A helical minibinder against a nuclear transport factor 2 family protein

The surface that the binder covers on this nuclear transport factor 2 family protein from Polaromonas sp. is formed by a helix, several neighboring strands and their connecting loops. It mixes aromatic and aliphatic side chains with polar groups and exposed backbone. The binder is a 67-residue miniprotein that meets it with two helices. All structures here are predictions, and every binding outcome is computed from them rather than measured.

Target sequence: MTPNMTPHALWTRYAGIWSADPATRASELQACLHEDCSYSDVNGQLVGQAALSAYMGGFQGAMSGAQFHILSAAEHHGRSLSVWELRGTGNAVLQSGKSFAALSPDGRLQHITGFFDSAIEAAR

Starting binder sequence: NEEEKEKQREIYLKIIDQLIENVEKFLEEMEKEDGDSSEESKALIREIKFMIRVIIRLLEIIEELEQ

Predicted starting complex, target first:
């Protein structure tokens, strides 16, 4: 029963959760993420689907109307990388970045780490 | 060209204005929370940090358009 999705399709479905109807969020999270999942970026980290779901809800309020677009994705040896843009009104690119994940044995994302293309770098 | 740059600037400024308003709403939500270390407060802080990052990026893009 494990979905046999391409890396691009998996990341696109996952990325879609961030802007999709909240009523679908729980089922889409379960389809894309292992139950023992985590999410990290420069602003913090979250453990579990419930915590991520709550953060996605806040994100939709904060970034209303913005959508992630997956530009490319690849996988090897149980790991996957995606390249993305967050786009808002007027096709504005609000943020871009890369996300890396460990894949669970059934091919779902598990430990996701996002790296934002930096507007502020540690060394200038 | 100049008309396209002005239209882009207007779009970015509009997004920035909305994000600033949203930051203010999230800060008000934090004032209702008990303690800065609660999970709810941490989640609000993460959202605020992301919105500020986007605002800064858009301001840099606007500055580049003026060159």
């Amino acid at each position: 029963m494990t979905p046999n999705m391409t890396p691009h399709a998996l990341w696109t479905r996952y990325a879609g959760i961030w802007s999709a109807d909240p009523a679908t969020r729980a089922s889409e999270l379960q389809a894309c993420l292992h139950e023992d999942c985590s999410y990290s970026d420069v602003n913090g980290q979250l453990v579990g689907q419930a915590a991520l779901s709550a953060y996605m809800g806040g994100f939709q309020g904060a970034m209303s109307g913005a959508q992630f677009h997956i530009l490319s994705a690849a996988e090897h040896h149980g790991r996957s990388l995606s390249v993305w843009e967050l786009r808002g009104t007027g096709n504005a690119v609000l943020q871009s970045g890369k996300s890396f994940a460990a894949l669970s044995p059934d091919g779902r994302l598990q430990h996701i780490t996002g790296f934002f293309d930096s507007a502020i770098e540690a060394a200038r | 060209n100049e008309e396209e740059k002005e239209k882009q600037r207007e779009i970015y400024l509009k997004i920035i204005d909305q994000l600033i308003e949203n930051v203010e709403k999230f800060l008000e939500e934090m004032e209702k929370e008990d303690g800065d270390s609660s999970e709810e407060s941490k989640a609000l802080i993460r959202e605020i940090k992301f919105m500020i990052r986007v605002i800064i990026r858009l301001l840099e893009i606007i500055e580049e358009l003026e060159q």

The binder's first helix runs past target residues A92, T89, L94, M63 and A62. Its second helix stretches from target N43 and L46, across Y55, F59 and F116, to V93 and L94. Each mutant is made from, and compared with, the best design so far, called the parent. Mutated positions always belong to the binder.

The first mutant changes E to L at position 47, and predicted binding is stronger. In the second helix, the glutamate lies against target Y55, G58 and F59 and forms a hydrogen bond to the F59 backbone. Leucine keeps these neighbors but gives up the bond. A carboxylate is costly to pull out of water, so a nonpolar side chain probably suits this aromatic patch well enough to outweigh the loss. The L47 mutant becomes the parent.

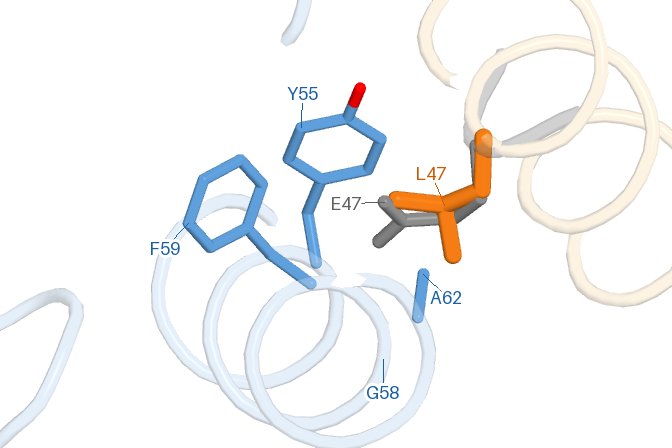
E to L at position 47 beside target Y55, G58, F59 and A62, with the old side chain in gray, the new one in orange and target residues in blue. In every panel, a dashed line is a polar contact in that particular model; some don't hold up in repeat predictions, and the text doesn't count them.

Changing Y to W at position 12 together with F to V at position 50 is predicted to weaken binding greatly. In the parent, binder Y12 rests on target A92, and binder F50 sits among target F59, M63, L86, Q95 and F116. The mutant cannot be placed reliably on the target, so its contacts are unknown. Valine would fill much less of that largely hydrophobic pocket, although the tryptophan may share the blame. Neither mutation is kept.

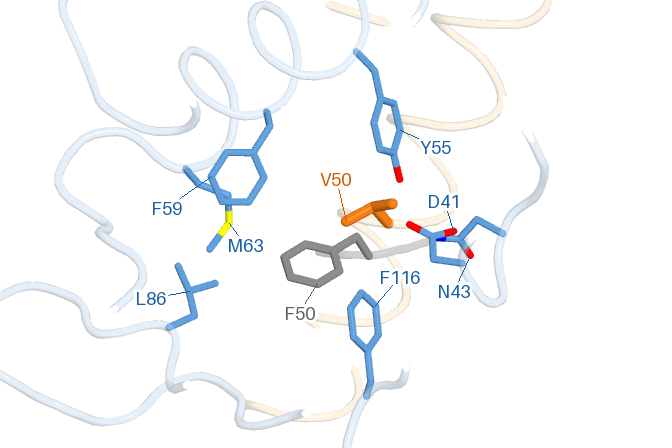
F to V at position 50, with target D41, N43, Y55, F59, M63, L86 and F116.

With K to S at position 49 and V to N at position 54, computed binding goes down sharply. The short serine loses the lysine's contact with target N43. Binder V54 lies against target M63 and L94, whereas asparagine retains only M63. A polar amide is a plausible misfit between these nonpolar side chains, but the two mutations cannot be judged separately. The parent stays.

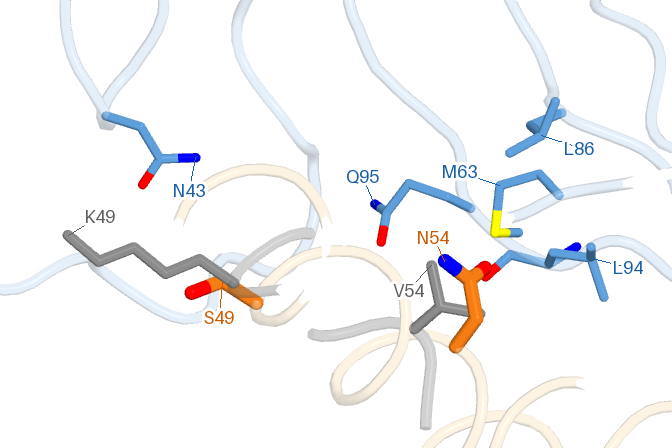
V to N at position 54 and K to S at position 49, with target N43, M63, L86, L94 and Q95.

The mutation E to R at position 60 is predicted to be neutral. The glutamate, late in the second helix, touches target I120, while the arginine has no consistent partner. Since both the contact and the negative charge can go without consequence, this position appears peripheral. The parent keeps E60.

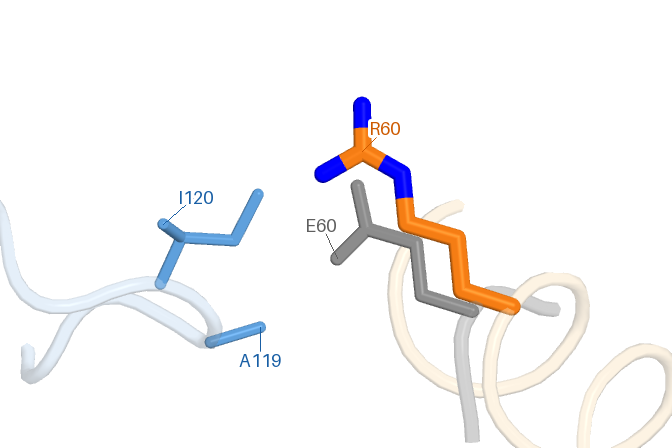
E to R at position 60, near target A119 and I120.

A mutant with I to H at position 15 and N to T at position 22 is expected to bind about as well as the parent. Both sites are in the first helix. Histidine keeps the isoleucine's contacts with target T89 and L94, reaches G88, and hydrogen bonds to T89, including its backbone. Threonine stays against target A62 but lacks the asparagine's hydrogen bond to that residue's backbone. A gain and a loss may cancel, or both may be minor. The pair is not carried forward.

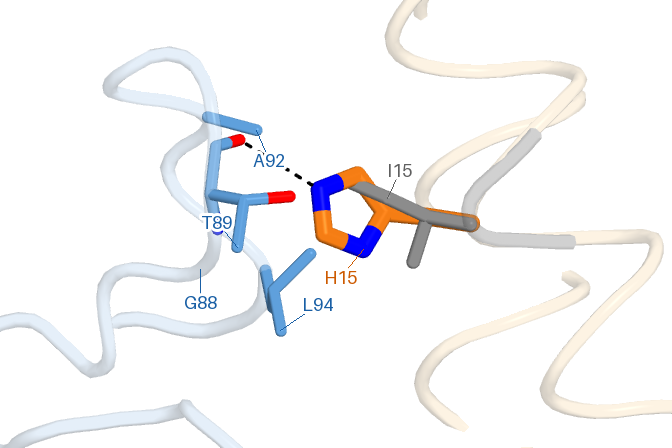
I to H at position 15, with target G88, T89, A92 and L94.

Replacing D with G at position 34 leaves computed binding essentially unchanged. This residue lies in the loop between the binder's helices, where neither aspartate nor glycine engages the target. Loops often accommodate glycine's flexibility, and the parent remains as it is.

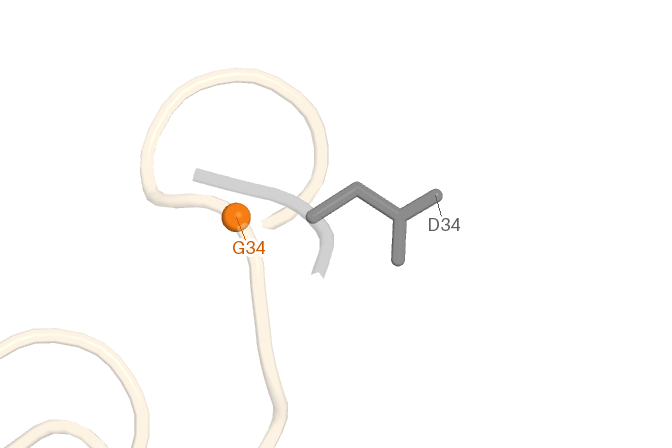
D to G at position 34, with no target residue close enough to be drawn.

The single mutation N to V at position 22 is predicted to be deleterious. Valine touches target A62 but cannot reproduce the asparagine's hydrogen bond to its backbone, and elsewhere binder R53 gains a contact with target Q95. The missing bond is an incomplete explanation, because the threonine mutant also lacks it and holds level. Threonine's hydroxyl may suit this site better than a methyl group, or the accompanying H15 may have compensated. N22 is retained.

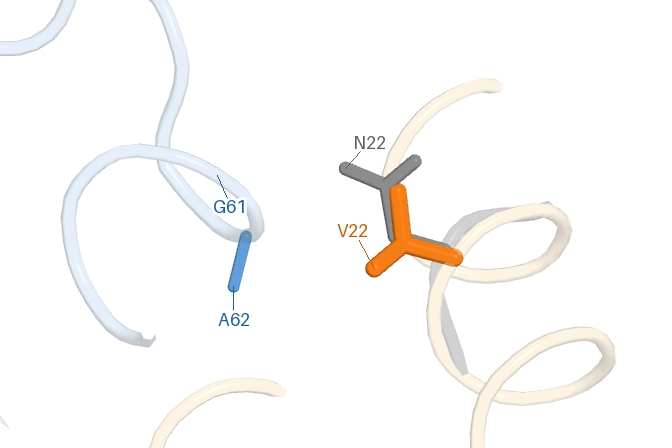
N to V at position 22, beside target G61 and A62.

When Y to E at position 12 is combined with R to K at position 53, predicted binding is far weaker. In the parent, the tyrosine covers target A92 and the arginine lies against target F116, but the mutant yields no dependable bound structure. Glutamate replaces a ring with a charge, and lysine lacks the flat guanidinium group that favors aromatic neighbors. Either could matter, and both are discarded.

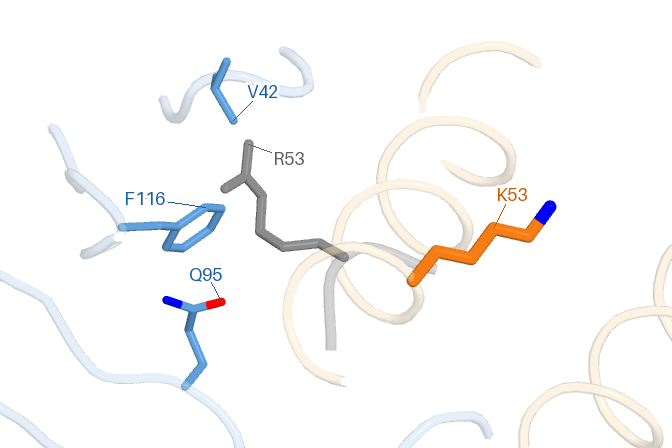
R to K at position 53, with the mutant superimposed on the parent's pose near target V42, Q95 and F116.

Mutating F to Y at position 26 and F to L at position 50 gives what is expected to be a weaker binder. In the first helix, tyrosine preserves the contact with target A62 and adds hydrogen bonds to the backbone of G58 and A62. Leucine at position 50 still meets target F59 and F116 but loses M63, L86 and Q95. Binder R57 also loses its hydrogen bond to the backbone of target V93. An underfilled pocket may cost more than the new bonds return, though neither mutation is tested alone. The parent is unchanged.

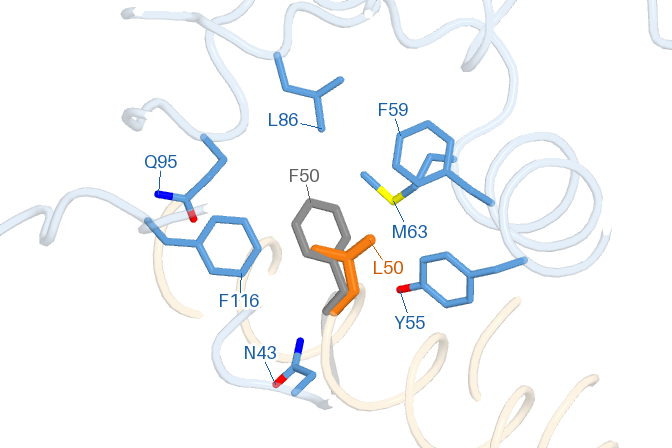
F to L at position 50, with target N43, Y55, F59, M63, L86, Q95 and F116.

Computed binding goes down with V to L at position 54. Leucine touches the same target residues as valine, M63 and L94, but the surroundings shift. Binder F50 loses target Q95, and binder R53 leaves target F116 for V42 and a hydrogen bond to N43. The backbone of target V93 now bonds to binder Y12 instead of R57. The larger side chain seems to displace its neighbors, suggesting that size matters here even among nonpolar residues. V54 stays.

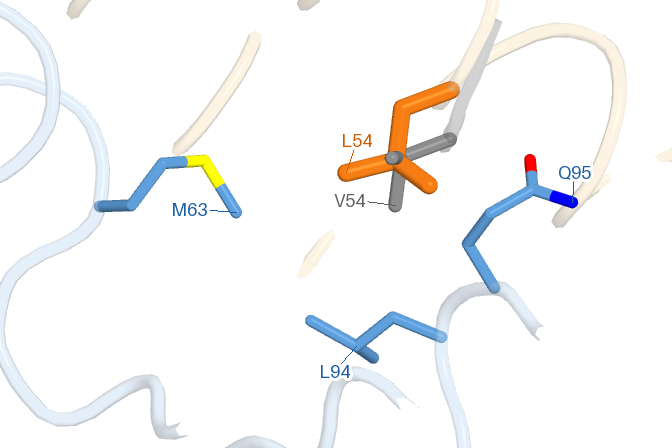
V to L at position 54, with target M63, L94 and Q95.

On its own, F to W at position 50 is predicted to weaken binding. Tryptophan keeps target F59, M63 and F116 and reaches W18, Y55 and F68, but gives up L86 and Q95. Binder F26 gains target G61, while target M63 trades its contact with binder L19 for one with M51. The bulkier ring probably seats differently and disturbs the surrounding fit, so reaching new residues is no guarantee of improvement. The parent keeps F50.

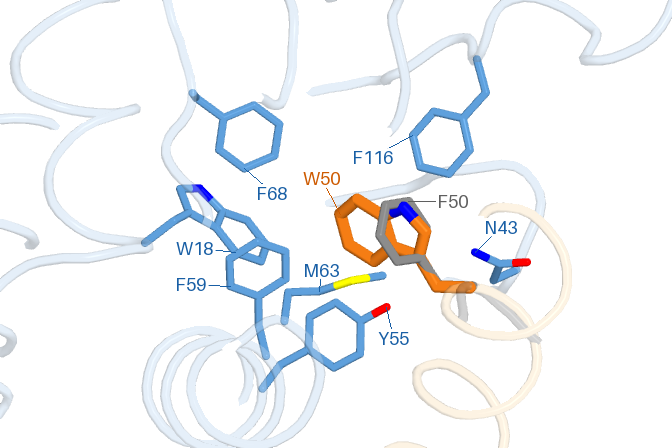
F to W at position 50, with target W18, N43, Y55, F59, M63, F68 and F116.

The pair M to K at position 51 and V to T at position 54 is predicted to be strongly deleterious. The parent's M51 contacts target A62, next to where its V54 meets target M63 and L94. No trustworthy arrangement emerges for the mutant complex. Threonine is close to valine in shape, so added polarity is the likelier problem, whether from its hydroxyl, the lysine's charge or both. Neither mutation is adopted.

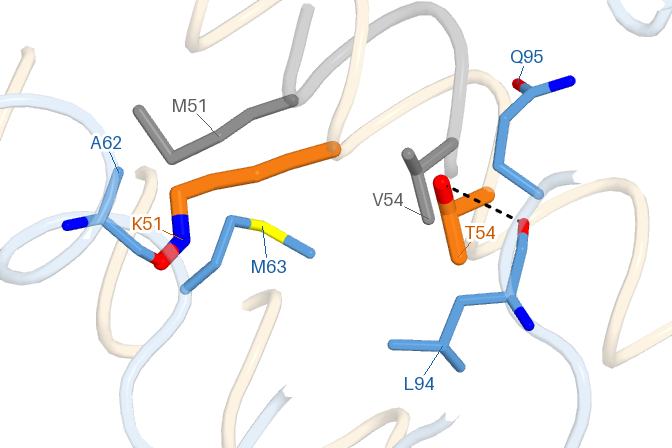
V to T at position 54 and M to K at position 51, with target A62, M63, L94 and Q95.

Predicted binding holds steady with E to K at position 10 and E to R at position 60. Position 10, in the first helix, makes no lasting contact as either residue, and this time R60 touches target I120 just as the glutamate does. Tolerance of both charge reversals suggests that charge at these sites matters little. The parent stands.

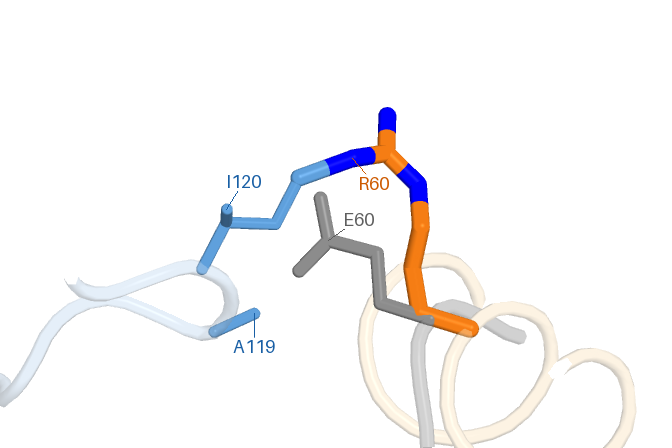
E to R at position 60, shown with target A119 and I120.

Changing I to K at position 52 and I to V at position 61 is predicted to be neutral. Neither residue at position 52 engages the target, and valine at 61 loses only a glancing contact with target V93. Binder R53 picks up target Q95 without evident benefit. Both sites lie in the second helix but apparently outside its main binding face, and the mutations are left behind.

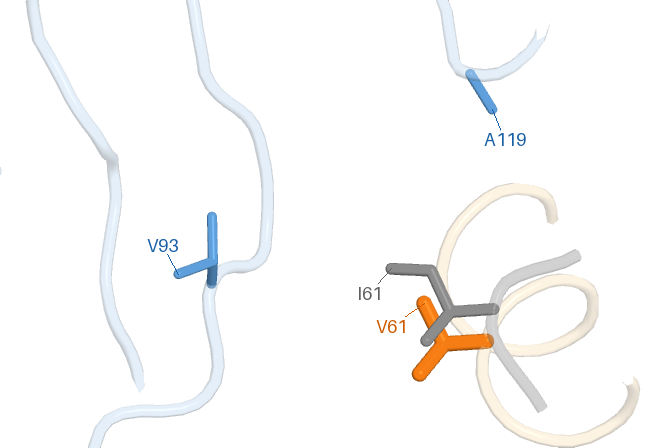
I to V at position 61, near target V93 and A119.

With A to V at position 43, computed binding is again about the same. Alanine, early in the second helix, only grazes target Y55, and valine does no more. The contact between binder R53 and target Q95 reappears. Valine seems to fit without adding useful packing, so the parent is kept.

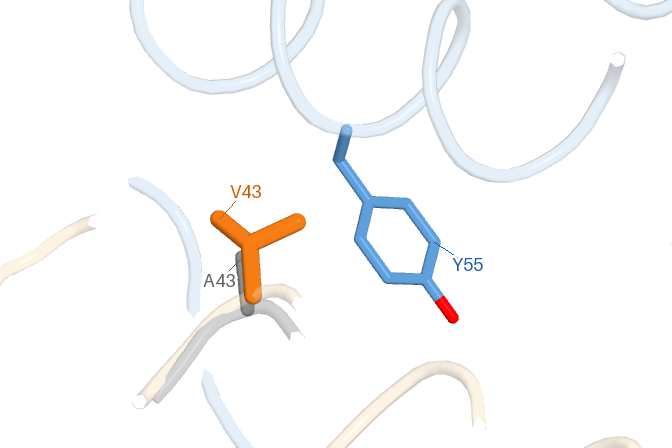
A to V at position 43, beside target Y55.

Predicted binding is weaker with F to N at position 26 and L to M at position 47. Asparagine loses the phenylalanine's contact with target A62. Methionine keeps the leucine's partners, target Y55, G58 and F59, and extends to A62. The lost ring is a reasonable suspect, but methionine's greater flexibility could also carry a cost. Both parental residues remain.

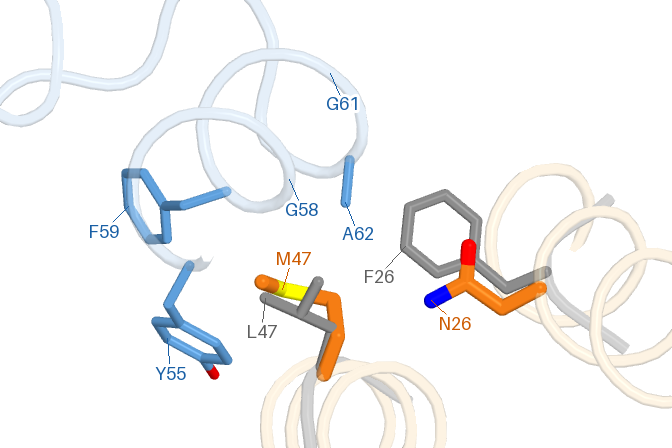
L to M at position 47 and F to N at position 26, with target Y55, G58, F59, G61 and A62.

Combining A to I at position 43 with R to M at position 46 is predicted to strengthen binding. Isoleucine sits against target A54 and Y55, where alanine only brushes Y55. Methionine keeps the arginine's contacts with target N43, G44, L46 and Y55 and adds Y39. The arginine's hydrogen bond to the backbone of target Q45 disappears, but binder K42 now bonds to that backbone. The pair plausibly extends nonpolar packing around Y55 while keeping the backbone satisfied, though neither mutation can be credited alone. This mutant, which also carries L47, becomes the parent.

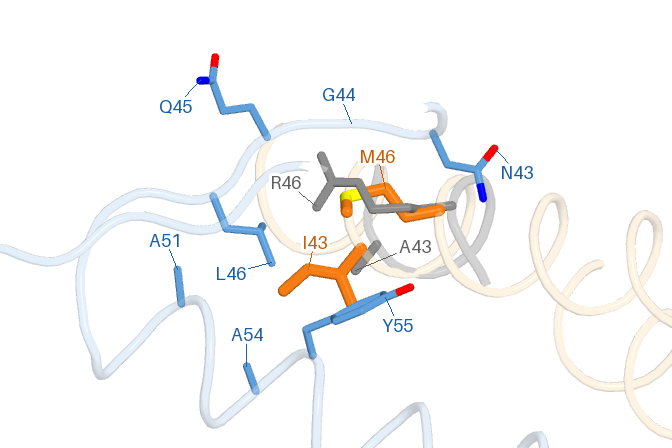
R to M at position 46 and A to I at position 43, with target N43, G44, Q45, L46, A51, A54 and Y55.

In this new parent, E to R at position 60 makes no appreciable difference to predicted binding. Both side chains merely skim target A119 and I120, consistent with a position at the rim of the interface. E60 stays.

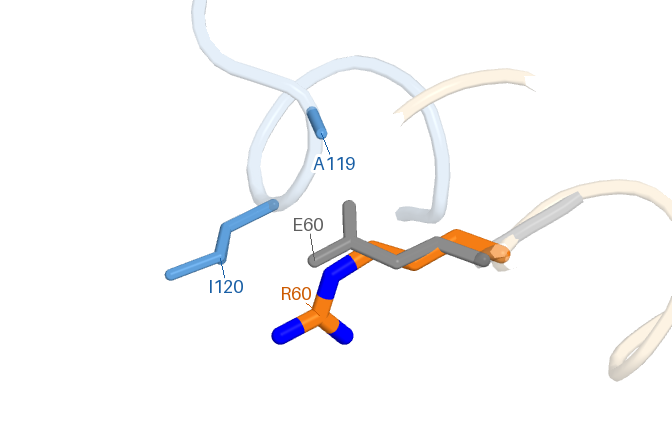
E to R at position 60 in the I43 and M46 background, near target A119 and I120.

A mutant with I to T at position 15 and S to P at position 38 is expected to bind much like its parent. Threonine keeps target L94 but loses T89, and binder R57 shifts its packing from target V93 to Q95. Position 38 is clear of the target as either residue and lies at the start of the second helix, where proline is often tolerated. As with histidine, position 15 appears to accept a more polar side chain. The pair is not kept.

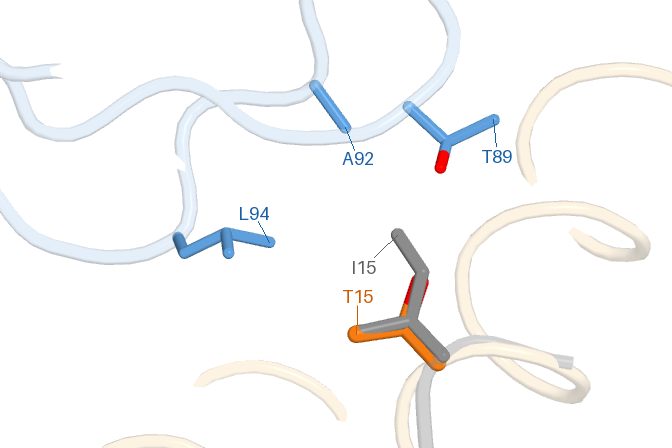
I to T at position 15, with target T89, A92 and L94.

The best design overall carries A to I at position 43, R to M at position 46 and E to L at position 47. Its interface is modelled with confidence, and its predicted binding is far stronger than that of the starting design.

Final binder sequence: NEEEKEKQREIYLKIIDQLIENVEKFLEEMEKEDGDSSEESKILIMLIKFMIRVIIRLLEIIEELEQ

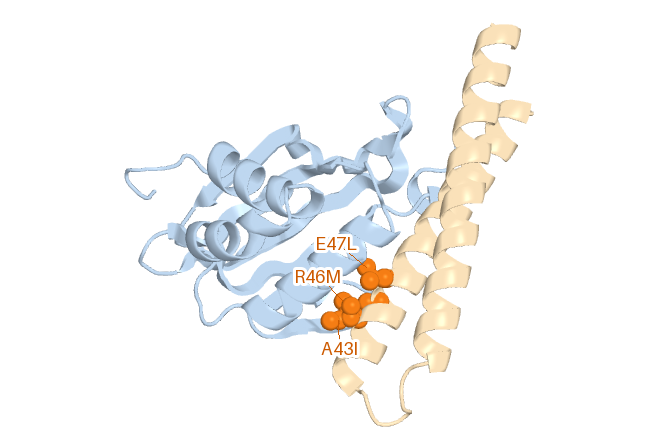
The final complex, with the target in pale blue, the binder in pale orange and the side chains that differ from the start as orange spheres.

Against this target, the predictions favor a continuous nonpolar face on the binder's second helix. Leucine at position 47 suits target Y55 and F59, and isoleucine at 43 with methionine at 46 extends that face toward target A54, Y39 and L46. At the center, fit appears to matter as much as hydrophobicity. Phenylalanine is the preferred residue at 50, among target F59, M63, L86 and F116, and valine at 54, against target M63 and L94.

Around this core, the predictions favor retaining binder N22 for its hydrogen bond to the backbone of target A62, and the modelled interface includes similar bonds from binder K42 to target Q45 and binder R57 to target V93. Binder Y12, F26, K49, M51 and R53 are prudent to keep, although they are changed only in pairs. Positions 10, 15, 34, 38, 52, 60 and 61 tolerate the substitutions tried. The changes to avoid, by these predictions, are valine at 22, a larger side chain at 50 or 54 and, with less certainty, a smaller one at 50 or added polarity at 51 and 54.